Side-chain substitutions in a minibinder against an exonuclease domain-containing protein

The target is an exonuclease domain-containing protein from Pseudomonadota.

Target sequence: MPFIIDVEASGFGRGSYPIEVGFARPDGSVFSCLIKPEPDWEHWDESAEQVHGIPRTTLFEEGCCVREVAQKLNEELKGEVVYTDSWGFDSTWLSLLFYHAGLAQLFRLETLSKLLSEKQIAIWGKVKQQVTLDLEIDRHRAGPDARMLQRTFEVTALASS

Starting binder sequence: MTFEERKIELKRRIDQALKAASPDIEFEEILDQVKAIAAELEVDFSDNELRFDVSKVWELRKQ

Predicted structure:
């Protein structure tokens, strides 16, 4: 199975930053971590909080610093191709993370859409919805969402074969 | 603009477009707007990548 990564953020607007990162390994196991905001990371979209359910104060109380997060990502993902379902957003949030960590990103981030056949893309939304129900996950958390995307890939690959 | 700066601007324009949109707007209408923006910014994302990126913000939008 592919490595899948998901990033939750303070919102989508100008100045947004990552607040949680999670990835699913090829064996289906997951890693996730909340991210303690850097001093100049002040953006906060209340509507985004209503979705992901993570108060900003929780990030300071439970989050790992950017360097620890970036080190963990590099440790686990070095030399790998890692897939995301929102490359345009996740690539910029990960760039910001690694910049503040003072580390180079040692893995390649690639769009999940390049991994999917046209048949898989056609059924993706419907299968994703069913997988979300089957896994009984709390949506919009990075670890569970990464696994959900990985499972959706598996199911769509079988259904389109 | 560097490619990184153009990606950041595309992100901002997607968010802005969805926040400004009528509650009745169709997904394909927003996607078409974003395709035009990506072309203007010379961000060479595929149509499927743009669809996935727009879908991400769309899922958060209240109907």
């Amino acid at each position: 199975m592919p490595f899948i990564i998901d990033v939750e953020a303070s919102g989508f607007g100008r100045g947004s930053y990552p607040i949680e990162v999670g990835f699913a390994r090829p064996d289906g196991s997951v890693f996730s971590c909340l991210i303690k905001p850097e001093p100049d990371w002040e953006h906060w979209d209340e509507s985004a909080e209503q979705v992901h359910g993570i108060p900003r104060t929780t990030l300071f109380e439970e989050g790992c610093c950017v360097r620890e997060v970036a080190q963990k990502l590099n440790e686990e993902l070095k030399g790998e191709v890692v897939y995301t379902d929102s490359w345009g957003f996740d690539s910029t949030w990960l760039s910001l993370l690694f910049y503040h960590a003072g580390l180079a990103q040692l893995f390649r981030l690639e769009t999940l859409s390049k991994l999917l056949s046209e048949k898989q893309i056609a059924i993706w939304g419907k299968v994703k919805q069913q997988v979300t129900l089957d896994l009984e996950i709390d949506r919009h958390r990075a670890g569970p969402d990464a696994r959900m995307l990985q499972r959706t890939f598996e199911v769509t690959a079988l259904a389109s074969s | 603009m560097t490619f990184e700066e153009r990606k950041i601007e595309l992100k901002r324009r997607i968010d802005q477009a969805l926040k400004a949109a009528s509650p009745d707007i169709e997904f394909e209408e927003i996607l078409d707007q974003v395709k035009a923006i990506a072309a203007e910014l010379e961000v060479d994302f595929s149509d499927n990548e743009l669809r996935f990126d727009v879908s991400k913000v769309w899922e958060l939008r209240k109907q």

All structures and binding outcomes here are computed predictions, not laboratory measurements.

Should we expect the binder substitution D53→Y to boost binding? No, expect a steep decline. In helix 3, D53 hydrogen-bonds to the backbone of target W87 and G88 and touches S86 and F89. Tyrosine is probably too bulky for this niche, and the variant finds no reliable placement. The starting sequence remains the working design.

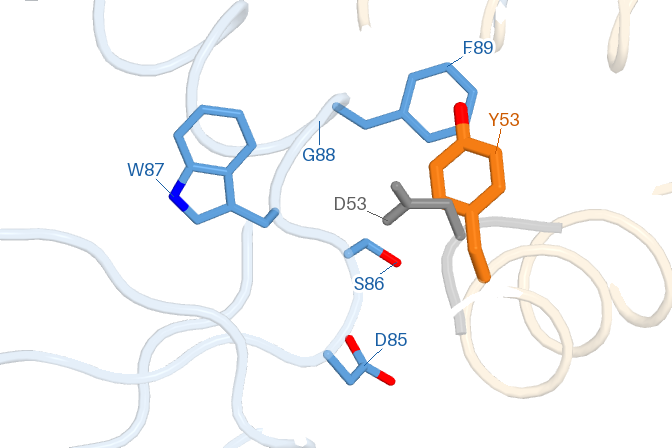
D53→Y beside target W87 and G88, with the old side chain gray, the new one orange and target residues blue. Only one of the repeated predictions is pictured each time, with dashes for its possible hydrogen bonds; a bond that most other predictions lack is treated as absent in the text.

Does the E49→I variant show higher predicted affinity than the working design? Yes, higher. Isoleucine, in helix 3, gives up glutamate's hydrogen bonds to target T111 and the W87 and G88 backbone, and rests against W87 and T111. Burying a charge here may cost more than those bonds repay. E49→I is carried forward.

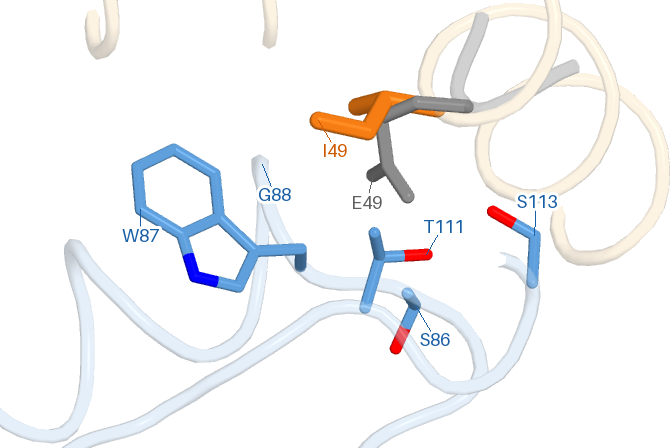
E49→I with target W87, G88 and T111.

Is the D53→K/E59→G variant predicted to lose affinity? Yes, a great deal. It reverses the charge facing the target's W87 and G88 backbone and removes a salt bridge to target K128. No convincing complex forms, and either substitution could be responsible.

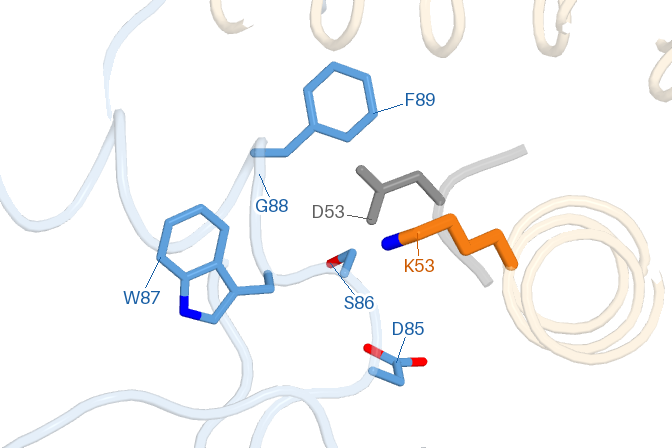
D53→K beside target residues D85 to F89.

Should we expect K19→M/F52→M to strengthen binding? No, expect a large drop, with no dependable binding arrangement. In the working design, K19 in helix 1 pairs with target D45, while F52 in helix 3 lies against target D85, S113, L116 and W124. Flexible methionine may replace that flat ring poorly, though its effect is not isolated.

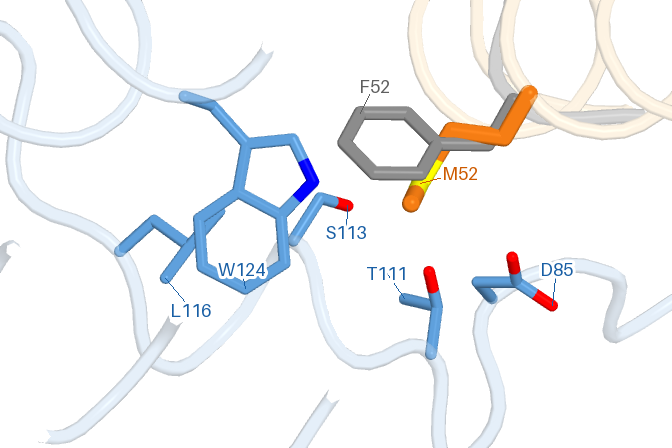
F52→M among target D85, S113, L116 and W124.

Does D15→K/V57→S enhance modelled affinity? No, it is greatly diminished, and the binder's position becomes uncertain. Both original residues touch target F12, and V57 also meets target F89. A small polar serine probably covers these rings badly, but the charge reversal in helix 1 may also matter.

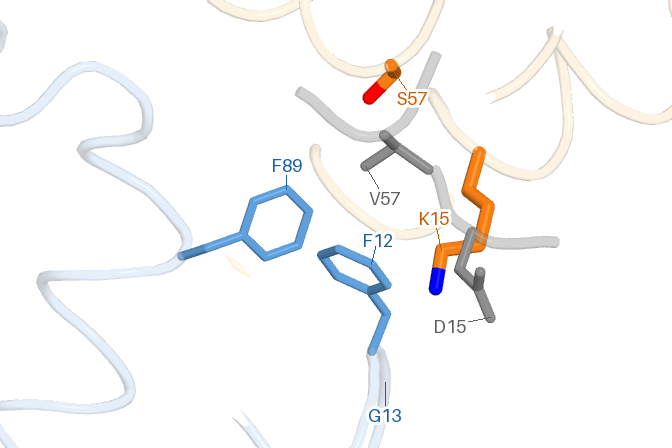
D15→K/V57→S near target F12, G13 and F89.

Does the D53→M design lose predicted affinity? Yes, heavily, and it has no credible fit to the target. Methionine is slimmer than tyrosine, yet it cannot reproduce aspartate's hydrogen bonds to the backbone of target W87 and G88. This suggests that the site needs more than a side chain that can bend to fit.

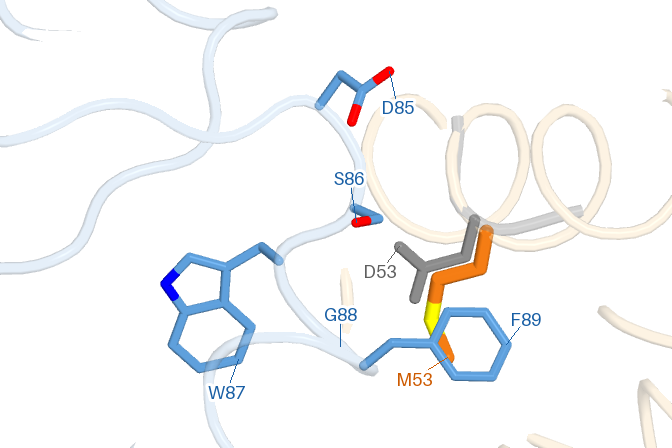
D53→M laid onto the working design's pose, beside target W87 and G88.

Is F52→E/K56→Q likely to boost binding? No, a sharp decline is predicted, with no well-defined complex. In helix 3, K56 forms salt bridges with target D6 and D85, and F52 also touches D85. Removing the positive charge while turning the ring into an acid probably leaves this acidic patch repelling the binder.

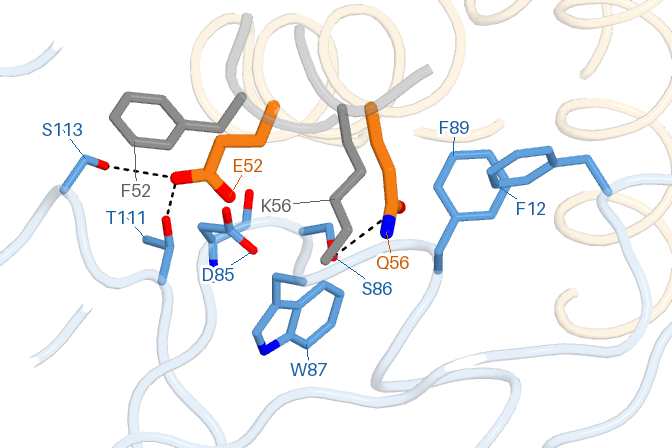
F52→E/K56→Q with target D85, S86 and S113.

Does the F52→L/E59→D variant show enhanced computed affinity? No, it is far lower, and no binding mode is convincing. Leucine offers less surface than phenylalanine to target L116 and W124, and aspartate has less reach than glutamate toward target K128. Shape or length seems to matter at one or both positions, even when the chemical class is kept.

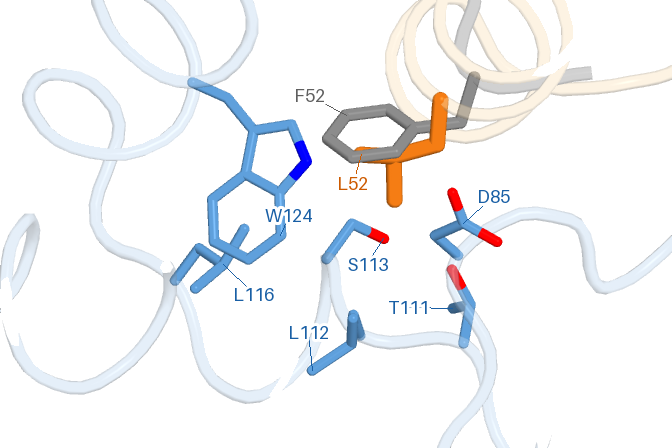
F52→L facing target S113, L116 and W124.

Is E9→Y/K56→Y expected to cost affinity? Yes, the predicted loss is large, and the binder cannot be placed reliably. E9 in helix 1 pairs with target R14, and K56 with target D6 and D85. Neutral tyrosines cannot supply these salt bridges, which plausibly explains their joint effect.

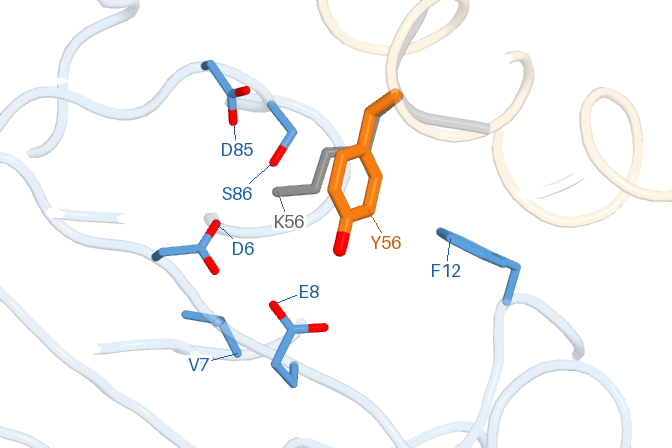
K56→Y overlaid on the working design's pose, near target D6, E8 and D85.

Should we expect tighter binding from E4→S/D15→I? No, expect a decline. In helix 1, E4 only grazes target T92 and S95, and serine makes no lasting contact. Isoleucine still touches target F12, but binder I14, K19 and L60 lose their respective contacts with target F89, D45 and H140. The cost may therefore come from a shift in how the binder sits.

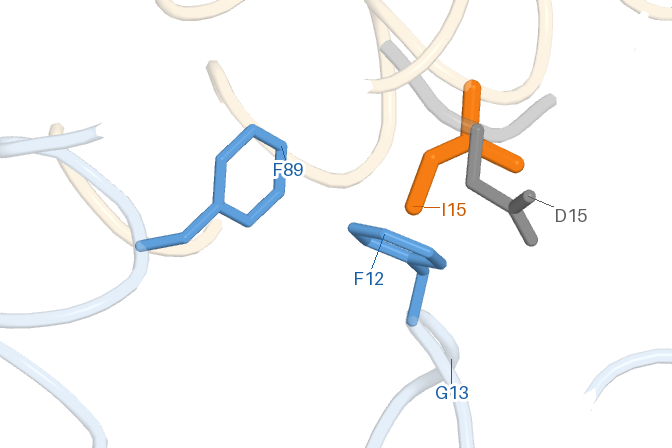
D15→I next to target F12, G13 and F89.

Does D53→N improve on the working design's predicted affinity? No, it falls far short and yields no trustworthy complex. Asparagine is close to aspartate in size but is neutral, with a hydrogen-bond donor in place of one oxygen. The backbone NH groups of target W87 and G88 appear to need the carboxylate itself, which also fits the results for tyrosine, lysine and methionine.

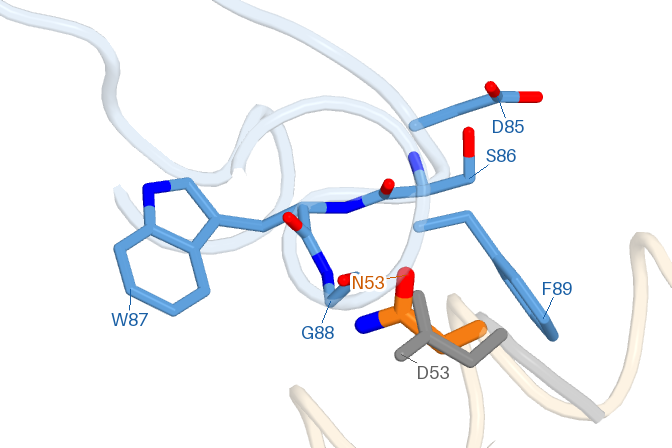
D53→N placed on the working design's pose, alongside target S86, W87 and G88.

Does the K56→I variant lose modelled affinity? Yes, by a wide margin, with no settled position on the target. Short, nonpolar isoleucine cannot pair with target D6 and D85. This single substitution shows that the lysine matters on its own, probably through a positive charge that glutamine and tyrosine also lack.

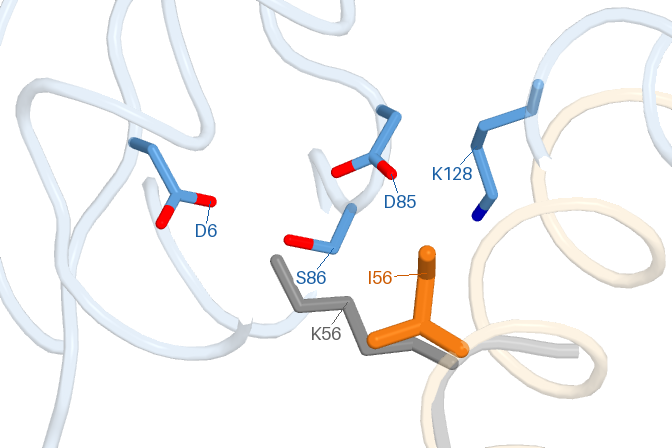
K56→I superimposed on the working design's pose, with target D6, D85 and S86.

Should we expect L60→Y to boost binding? Yes, a large boost is predicted. In helix 3, tyrosine keeps leucine's contacts with target F12, V51 and H140, reaches A48 and hydrogen-bonds to E8. A ring tipped with a hydroxyl seems well suited to a largely nonpolar patch with an acid at its edge. Elsewhere, binder E59 pairs with target R139, while binder R61 takes over from K19 as the partner of target D45 and bonds to target S47. Binder Q63 loses its hydrogen bond to target H140. L60→Y joins E49→I in the working design.

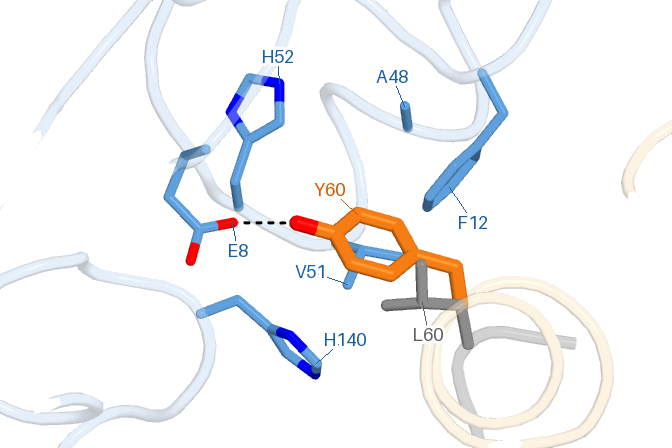
L60→Y among target E8, F12, A48, V51 and H140.

Does the K11→N/R12→D variant show enhanced predicted affinity? Yes, enhanced. In helix 1, asparagine keeps lysine's contact with target F89 and hydrogen bond to T92, lets go of W93 and adds a bond to the G88 backbone. Binder R12 holds a positive charge close to target R14, whereas aspartate bonds to the R14 backbone and touches G13. Relieved repulsion and the new bonds may both help, so neither substitution gets sole credit. Both are carried forward.

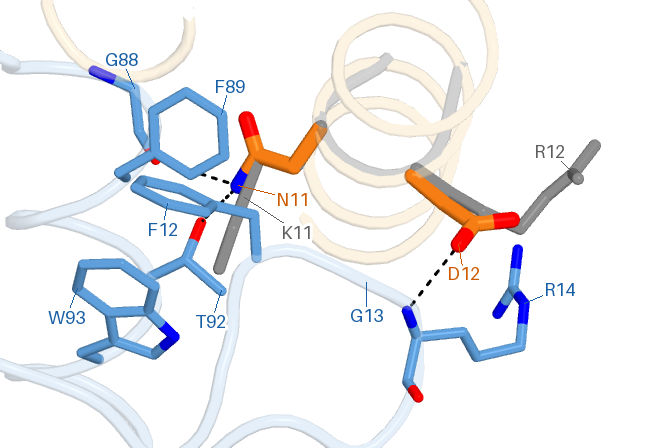
K11→N/R12→D with target G13, R14, G88, F89 and T92.

Is the D12→Q/N48→R design predicted to lose affinity? No, it stays about the same. Glutamine keeps the bond to the target R14 backbone. In helix 3, N48 touches only target S113, while arginine adds a salt bridge to E118, contact with I121 and bonds to the S113 and L116 backbone. The contacts do not explain the lack of a gain, and the working design is unchanged.

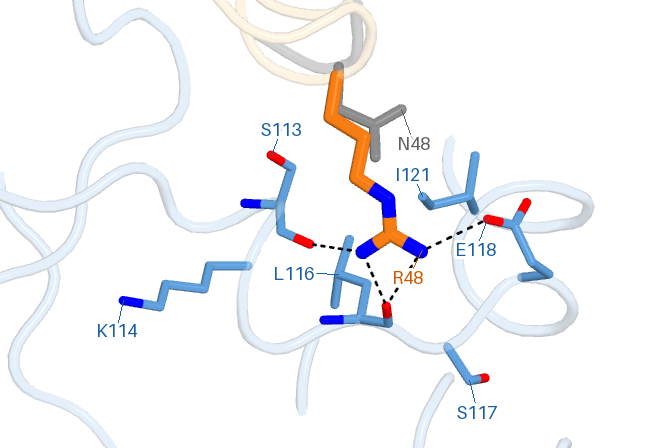
N48→R near target S113, L116, E118 and I121.

Is K7→G/I49→P likely to strengthen binding? No, expect a large decline. Glycine loses the hydrogen bond from helix 1 to target S91, although proline, like isoleucine, touches target T111. The neighbouring binder residues I8 and N48 lose contact with target T92 and S113, respectively. Glycine and proline both tend to unsettle helices, so either could be disturbing the fit.

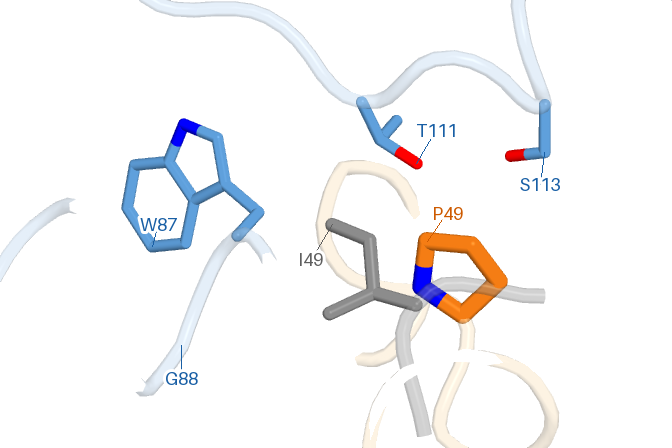
I49→P beside target W87, T111 and S113.

Does N11→H raise computed affinity above that of the working design? No, it lowers it. Histidine lies against target G88 and F89 but lacks asparagine's hydrogen bonds to G88 and T92. Despite some new contacts elsewhere, binder I14 leaves target F89 and binder K56 loses its salt bridge to target D85. The rigid ring may be unable to line up with the same polar partners, and N11 stays.

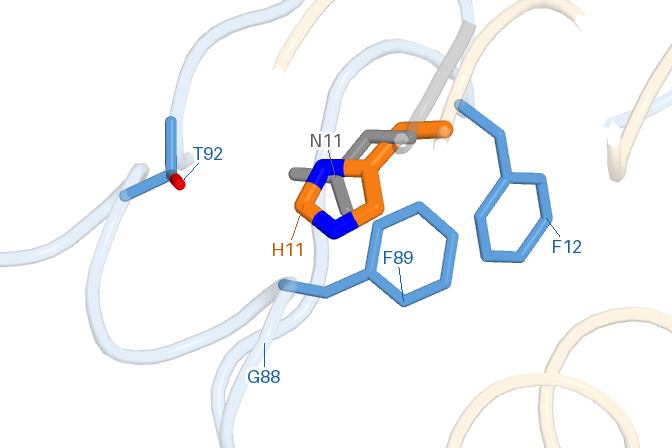
N11→H with target G88, F89 and T92.

The best design overall carries K11→N/R12→D/E49→I/L60→Y and is predicted to bind far better than the start.

Final binder sequence: MTFEERKIELNDRIDQALKAASPDIEFEEILDQVKAIAAELEVDFSDNILRFDVSKVWEYRKQ

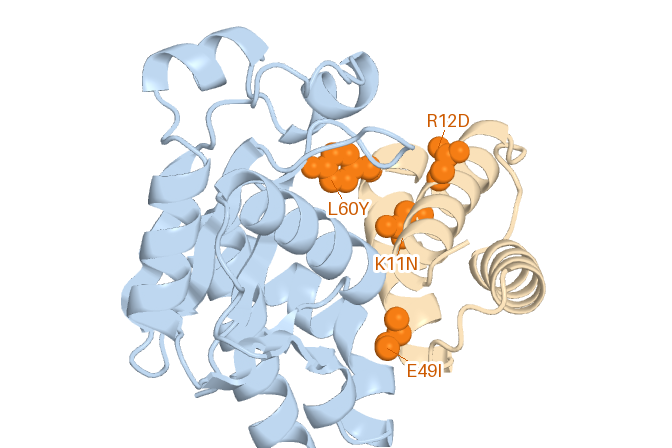
The whole final complex, with the target pale blue, the binder pale orange and side chains that differ from the start as orange spheres.

The predictions favor a binder anchored by helix 3. It wants aspartate at position 53 for the backbone of target W87 and G88, lysine at 56 for target D6 and D85, and tyrosine at 60 to cover target F12 and V51 while bonding to E8. Nonpolar isoleucine is preferred to glutamate at 49. Binder F52, V57 and E59 are worth keeping, though the evidence for them comes only from paired substitutions. On helix 1, the favored combination is asparagine at 11 and aspartate at 12, both bonding to the target backbone.

The predictions argue against removing the charge at binder position 53 or 56, placing histidine at 11, or introducing glycine at 7 together with proline at 49. A positive charge facing target R14 is probably also best avoided. Extra contacts alone do not ensure better predicted binding, so judge each side chain by how its charge, reach and shape suit its site.